# Side-chain replacements in a nanobody against an aryl-sulfate sulfotransferase

The target, an aryl-sulfate sulfotransferase from an Alphaproteobacteria bacterium: MPGPIKRSVTLSGHRTSISLEADFWAALQDIAAKQQQSVSTLITEIDRQRSLGDDQTPGLSSAIRLFVLHYYRNRVEDHSQDPDRQFMRNDQGN

The starting nanobody: QVQLQESGGGLVQAGGSLKLSCTASGLPTFLYPMGWFRQIARKKREFVASIGAGGGRTNYLDSVKGRFIISRDDAKNTLYLQMNSLKPEDTAVYYCAAAPFFLFYDGAEYYKYWGQGTQVTVSS

Predicted starting complex, target first:
Amino acid sequence: MPGPIKRSVTLSGHRTSISLEADFWAALQDIAAKQQQSVSTLITEIDRQRSLGDDQTPGLSSAIRLFVLHYYRNRVEDHSQDPDRQFMRNDQGN
Amino acid sequence: QVQLQESGGGLVQAGGSLKLSCTASGLPTFLYPMGWFRQIARKKREFVASIGAGGGRTNYLDSVKGRFIISRDDAKNTLYLQMNSLKPEDTAVYYCAAAPFFLFYDGAEYYKYWGQGTQVTVSS
């Protein structure tokens, strides 16, 4: 079982280590490419959002995982936004 | 430096329509839940509509459901609010706002970036 992959990055003049499973690194690359952004830009913006929080702000690796989760969940829901989108029409397990 | 700039406000007769735009600079909007709020003088800002990062999940104030449509075009870093069937009670200053993706975004306290507002006036 492959564990998290650690990579070092420089954000706003600070070196920081990010540990993510391979699928999350791949997801970041895919999102960046689709949005015509670099992975570095993506991480920098996620870190900026993180710094807007209070003491309960998630760590950077956790914030990145949450971003990836929210990104894909929101795109799935784009095609199911109607009053009865729950599970009777769009979520029939097919 | 992050800036949100609203446009499209103005004077319109009841029953009419307006489309508000909010252009962002200094932030890639696809990473941010965004919303519209409105404020009548001396009252708290009232939530109008929100849309999740990357689109998809929308929420509306009950009194505007079916009349207002929030949308986003992240390629243009722009948020929209299509306002139809306008009523005099919709008269307010409308604000665009952006929130971190890990906070709730249906309350004003969660939004960290704000525009300067655009006046919408609905006459009878």

The site was largely helical, with hydrophobic target residues such as L42, L66 and F67 alongside polar E45, Q49 and N74. Numbering runs sequentially along each chain and follows no antibody scheme. All structures and binding effects here, however plausible, were computed rather than measured. Each design was built on and compared with the best so far, called the reference.

## P28→T

P28, in the binder's CDR1, packed on target E45. In silico, the P28→T variant's affinity was on par with the reference. No reliable pose emerged to explain this, and proline was retained.

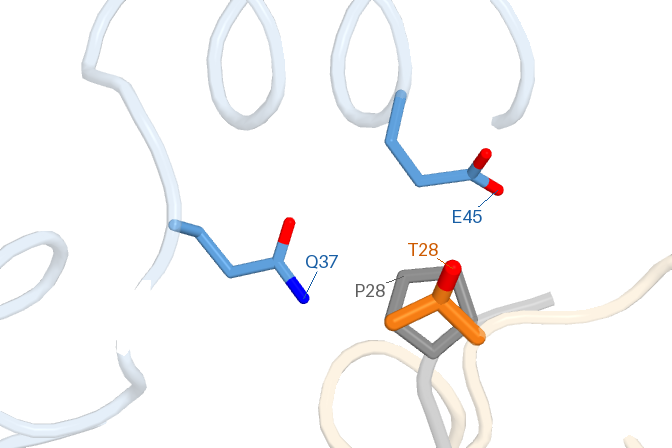
P28→T near target Q37 and E45, with the old side chain gray, the new one orange and target residues blue. In every panel, a dashed line is a polar contact in that particular model; the text follows the consensus of the predictions, so the two can differ.

## T29→I

Neighboring T29 had no stable contact with the target. Taken on its own, T29→I appeared binding-neutral in the prediction. Isoleucine likewise found no partner, and binder F102 lost target P58. Threonine stayed.

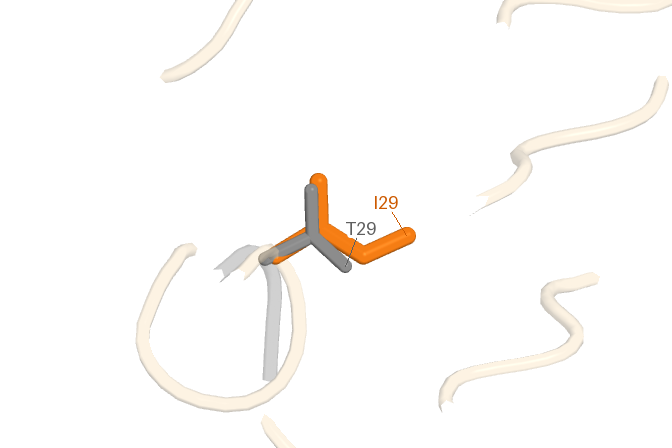
T29→I, with no target residue close enough to draw.

## Y113→E

Y113 in CDR3 rested against target L52. With Y113→E, predicted affinity held steady. The pose was uncertain, but the ring seemed dispensable. The reference was unchanged.

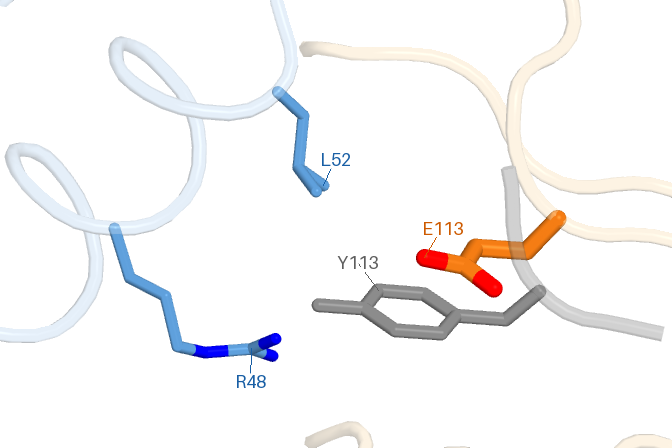
Y113→E with target R48 and L52.

## Y32→L and F101→Y

Y32 in CDR1 hydrogen-bonded to target E45 and packed on Q49. F101 in CDR3 lay among target I46, Q49, A63, L66, F67 and H70. The double variant was a worse predicted binder than the reference and was dropped. It gave no dependable pose. Leucine cannot make tyrosine's hydrogen bond, and a hydroxyl at 101 may suit its hydrophobic surroundings poorly; either could have been responsible.

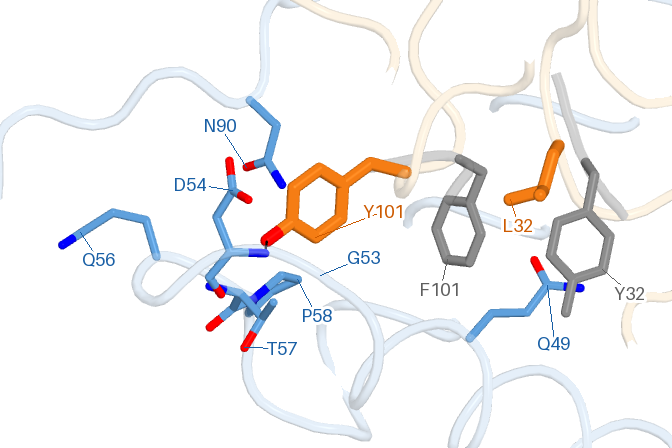
Y32→L and F101→Y with target residues including Q49, G53 and P58.

## G54→F

G54 in CDR2 only grazed target R75 and D78. In silico, the G54→F variant's affinity improved, making it the reference. The pose shifted, and the new ring packed on target F67, H70, Y71 and N74, although binder F101 lost target A63. Phenylalanine probably covered an aromatic patch that glycine had no side chain to reach.

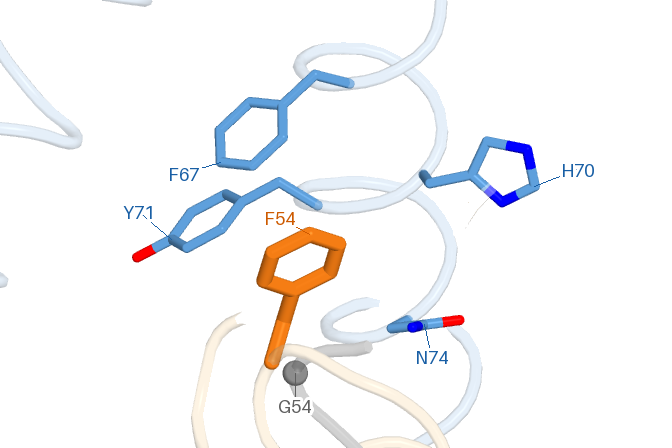
G54→F with target F67, H70, Y71 and N74.

## Y32→T and P100→L

Y32 still held target E45 and Q49, while P100 in CDR3 touched target Q49 and L52. Taken together, Y32→T and P100→L appeared to disfavor binding in the model and were discarded. No trustworthy pose resulted. Threonine's shorter reach or the loss of proline's rigidity might have been the cause.

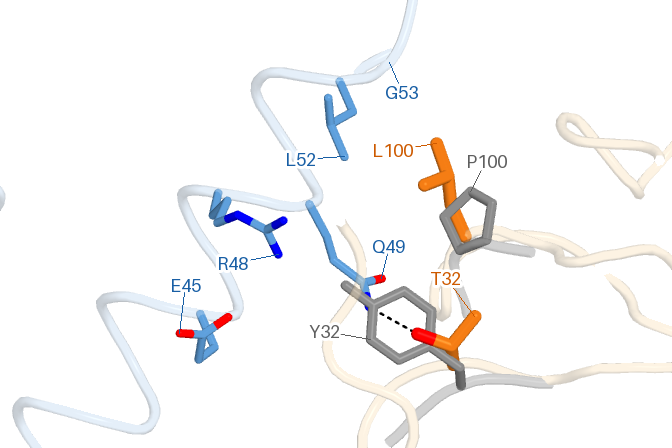
Y32→T and P100→L with target E45, R48, Q49, L52 and G53.

## F30→P

F30 in CDR1 packed on target Q35 and Y71. With F30→P, predicted affinity fell, so phenylalanine stayed. Proline hardly reached Q35, and in the shifted pose binder F54 traded target H70 and N74 for Q35. Removing one ring apparently unseated another.

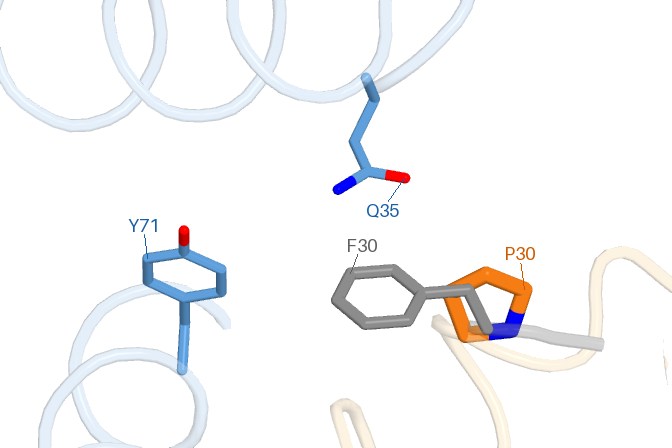
F30→P with target Q35 and Y71.

## Y32→V

Y32, the partner of target E45 and Q49, was next replaced alone. The Y32→V variant was a far worse predicted binder than the reference and was rejected. Its pose was unresolved, but the single replacement showed that tyrosine mattered, probably for both its long aromatic side chain and its hydroxyl.

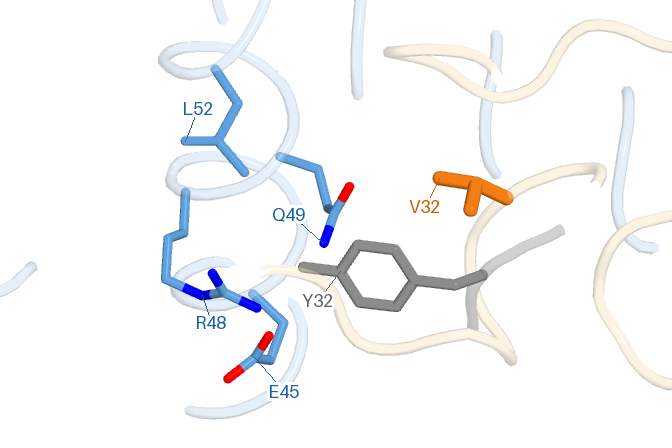
Y32→V with target E45, R48, Q49 and L52.

## G26→L and L31→G

In CDR1, G26 and L31 made backbone hydrogen bonds to target R48 and Q49, respectively, and L31 packed on target L42, E45 and F67. In silico, the double variant's affinity declined sharply, and it was abandoned. No clear pose was found. Glycine at 31 would forfeit hydrophobic packing, while leucine at 26 might strain the loop.

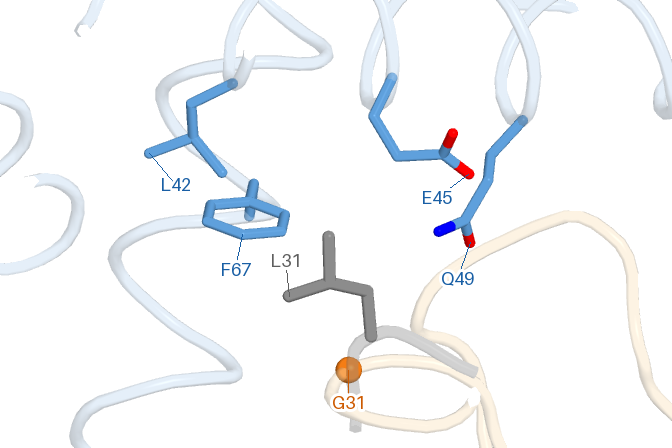
L31→G, laid onto the earlier design's pose, with target L42, E45, Q49 and F67.

## R57→D and F102→N

R57 in CDR2 touched target M88, and F102 in CDR3 lay on target Q49, R50 and G53. Together, R57→D and F102→N were predicted to disfavor binding strongly, and neither was kept. Without a credible pose, the cause was open: asparagine offers little packing surface, and aspartate might be repelled by nearby target acids.

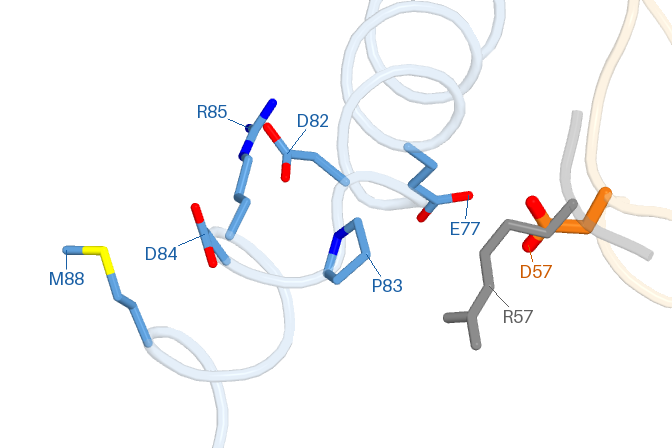
R57→D with target residues including E77, D82, D84, R85 and M88.

## F101→W and A108→D

F101 packed on target I46, Q49, L66, F67 and H70, while A108, also in CDR3, had no lasting contact. With F101→W and A108→D, predicted affinity fell, and the reference stood. The pose shifted: tryptophan kept the other partners but lost I46, binder F102 reached target T57, and D108 engaged nothing. The larger ring may have fitted less well, though its effect was not isolated.

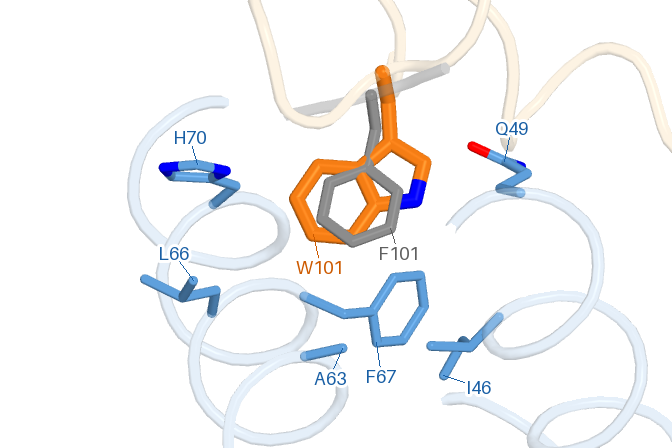
F101→W with target I46, Q49, A63, L66, F67 and H70.

## P28→T and G52→R

P28 packed on target E45, and G52 in CDR2 merely brushed target N74. This variant was a better predicted binder and became the reference. R52 formed a salt bridge with target E77, while T28 had no steady partner. As the pose shifted, binder F30 lost target Y71 and binder L31 lost target F67. Because P28→T alone had been neutral in the starting design, the charge pair was the likelier source of the gain.

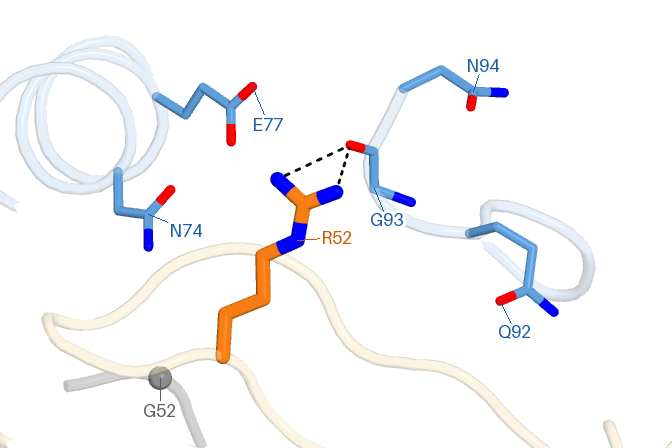
G52→R with target residues including N74 and E77.

## A99→L

A99 in CDR3 made only glancing contact with target Q49. In silico, the A99→L variant's affinity declined steeply, so alanine remained. No pose was convincing, and contacts offered no explanation; leucine may have crowded the binder's own loop.

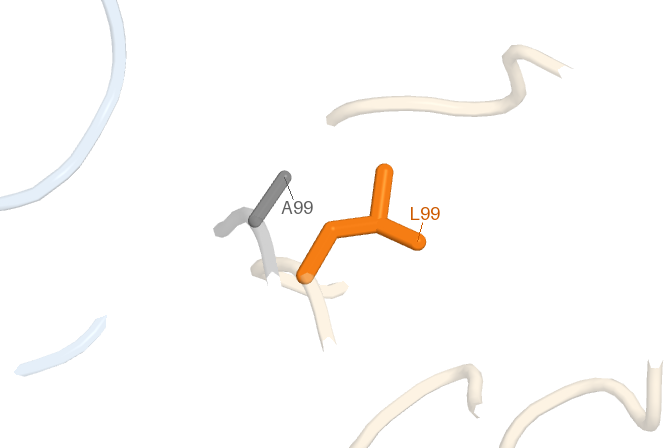
A99→L, with no target residue near enough to show.

## F102→W and Y105→P

F102 covered target Q49, R50 and G53, whereas Y105 in CDR3 had no stable partner. Taken together, F102→W and Y105→P appeared to favor binding in the model, giving a new reference. Tryptophan kept those contacts and added target H70; proline made none. In the shifted pose, binder T28 hydrogen-bonded to target Q37, and binder R52 packed on target N74 and bonded to its backbone. A broader ring, a stiffer loop or both could have helped.

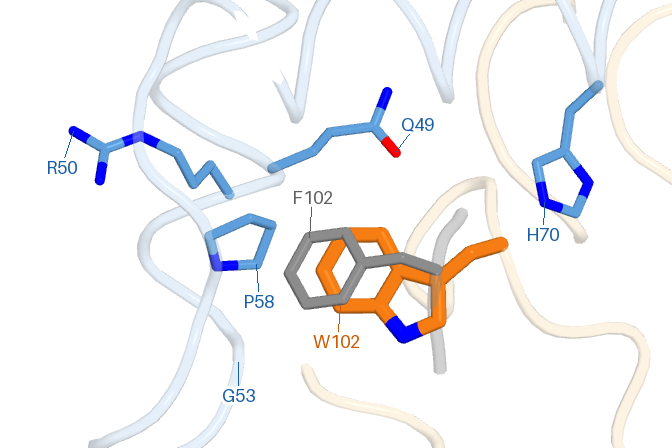
F102→W with target Q49, R50, G53, P58 and H70.

## T29→V and R57→S

T29 remained unengaged, and R57 now sat near the like charge of target R85. With T29→V and R57→S, predicted affinity held steady, and neither was adopted. Valine found no partner, while serine hydrogen-bonded to target E77. Losses perhaps offset this: binder R52 gave up its bonds to target N74 and D78, and binder F54 its backbone bond to target R75.

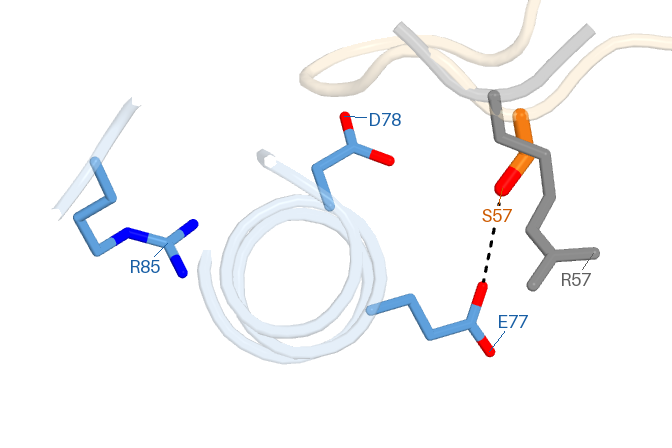
R57→S with target E77, D78 and R85.

## G56→D and R57→S

In CDR2, the backbone of G56 hydrogen-bonded to target D78, and R57 lay near target R85. The double variant was predicted to be about as good a binder as the reference, which was retained. Aspartate had no steady contact, and serine scarcely touched D78. Relief of charge repulsion may have balanced the lost bond.

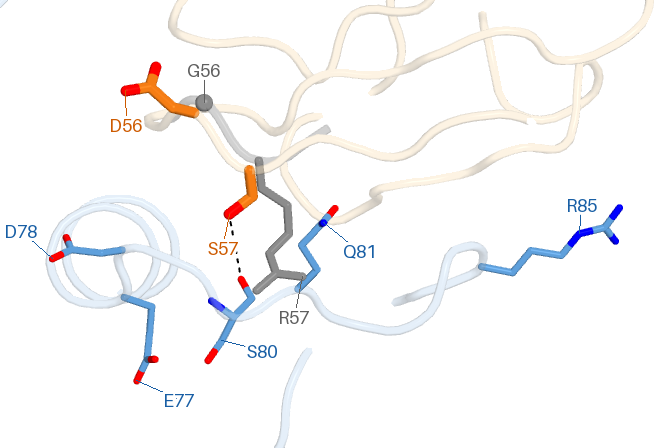
G56→D and R57→S with target E77, D78, S80, Q81 and R85.

## D106→N and E109→S

Neither CDR3 acid, D106 or E109, touched the target consistently. In silico, the double variant's affinity was on par with the reference. The neutral replacements were equally unengaged, suggesting that these charges mattered little, and were not carried forward.

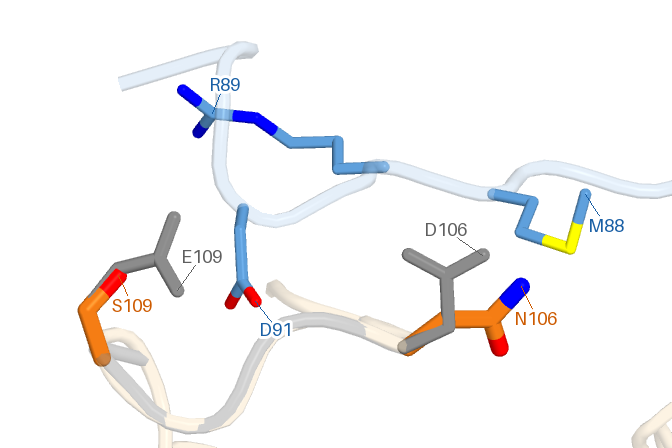
D106→N and E109→S, with the old binder laid onto the new pose, near target M88, R89 and D91.

## Y32→N and G55→I

Y32 held target E45 and Q49, and G55 in CDR2 skimmed target D78. Together, Y32→N and G55→I were predicted to disfavor binding heavily, and both were rejected. Asparagine hydrogen-bonded to Q49 but lost E45. The pose shifted, breaking CDR1 contacts from T28 to target Q37 and from L31 to target Q35 and Q49. Isoleucine packed on target R75 and D78, binder R57 formed a salt bridge with D78, and binder F101 regained target I46. These gains apparently could not repay the weakened CDR1 grip, consistent with Y32→V.

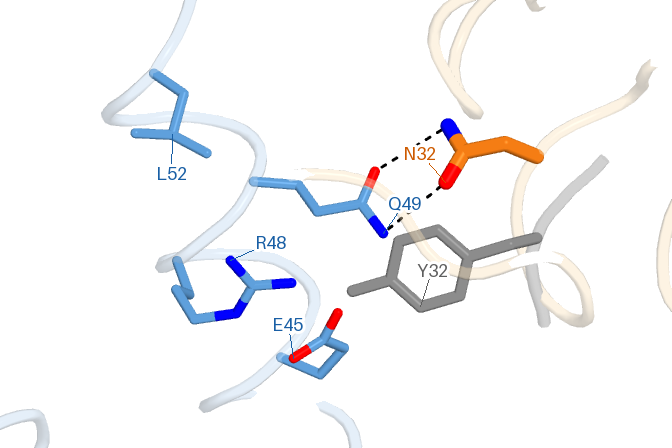
Y32→N with target E45, R48, Q49 and L52.

## The best design

The best design carried P28→T, G52→R, G54→F, F102→W and Y105→P. Its predicted binding was far better than the start's, with moderate confidence in the modelled interface.

Its sequence: QVQLQESGGGLVQAGGSLKLSCTASGLTTFLYPMGWFRQIARKKREFVASIRAFGGRTNYLDSVKGRFIISRDDAKNTLYLQMNSLKPEDTAVYYCAAAPFWLFPDGAEYYKYWGQGTQVTVSS

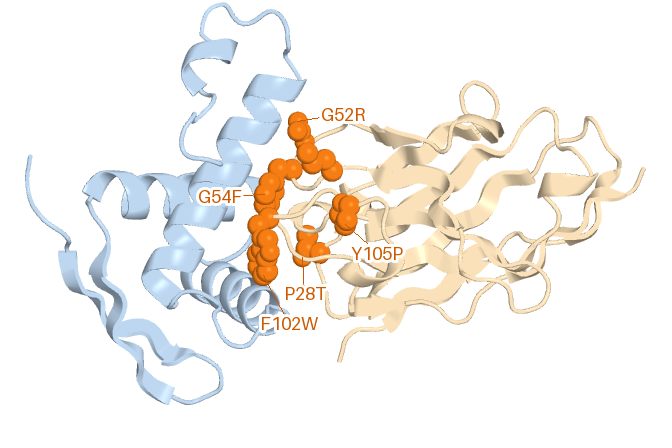
The final complex, with the target pale blue, the binder pale orange and side chains differing from the start as orange spheres.

## What the target wants

The predictions favored aromatic packing from all three binder loops. In CDR1, they favored Y32 against target E45 and Q49, flanked by hydrophobic F30 and L31. In CDR2, they favored phenylalanine at 54 against target F67, H70, Y71 and N74, and probably a positive residue at 52 for target E77 and D78. In CDR3, the preferred arrangement placed F101 against target Q49, L66, F67 and H70, with a broad ring at 102 over target Q49, R50 and G53.

The predictions argued against replacing Y32 with smaller residues, putting proline at 30 or enlarging A99 to leucine. Stripping the side chain from 31, making 102 small and polar, and enlarging F101 were also suspect, though tested only in pairs. Binder positions 29, 106, 109 and 113 tolerated the replacements tried but offered no predicted gain.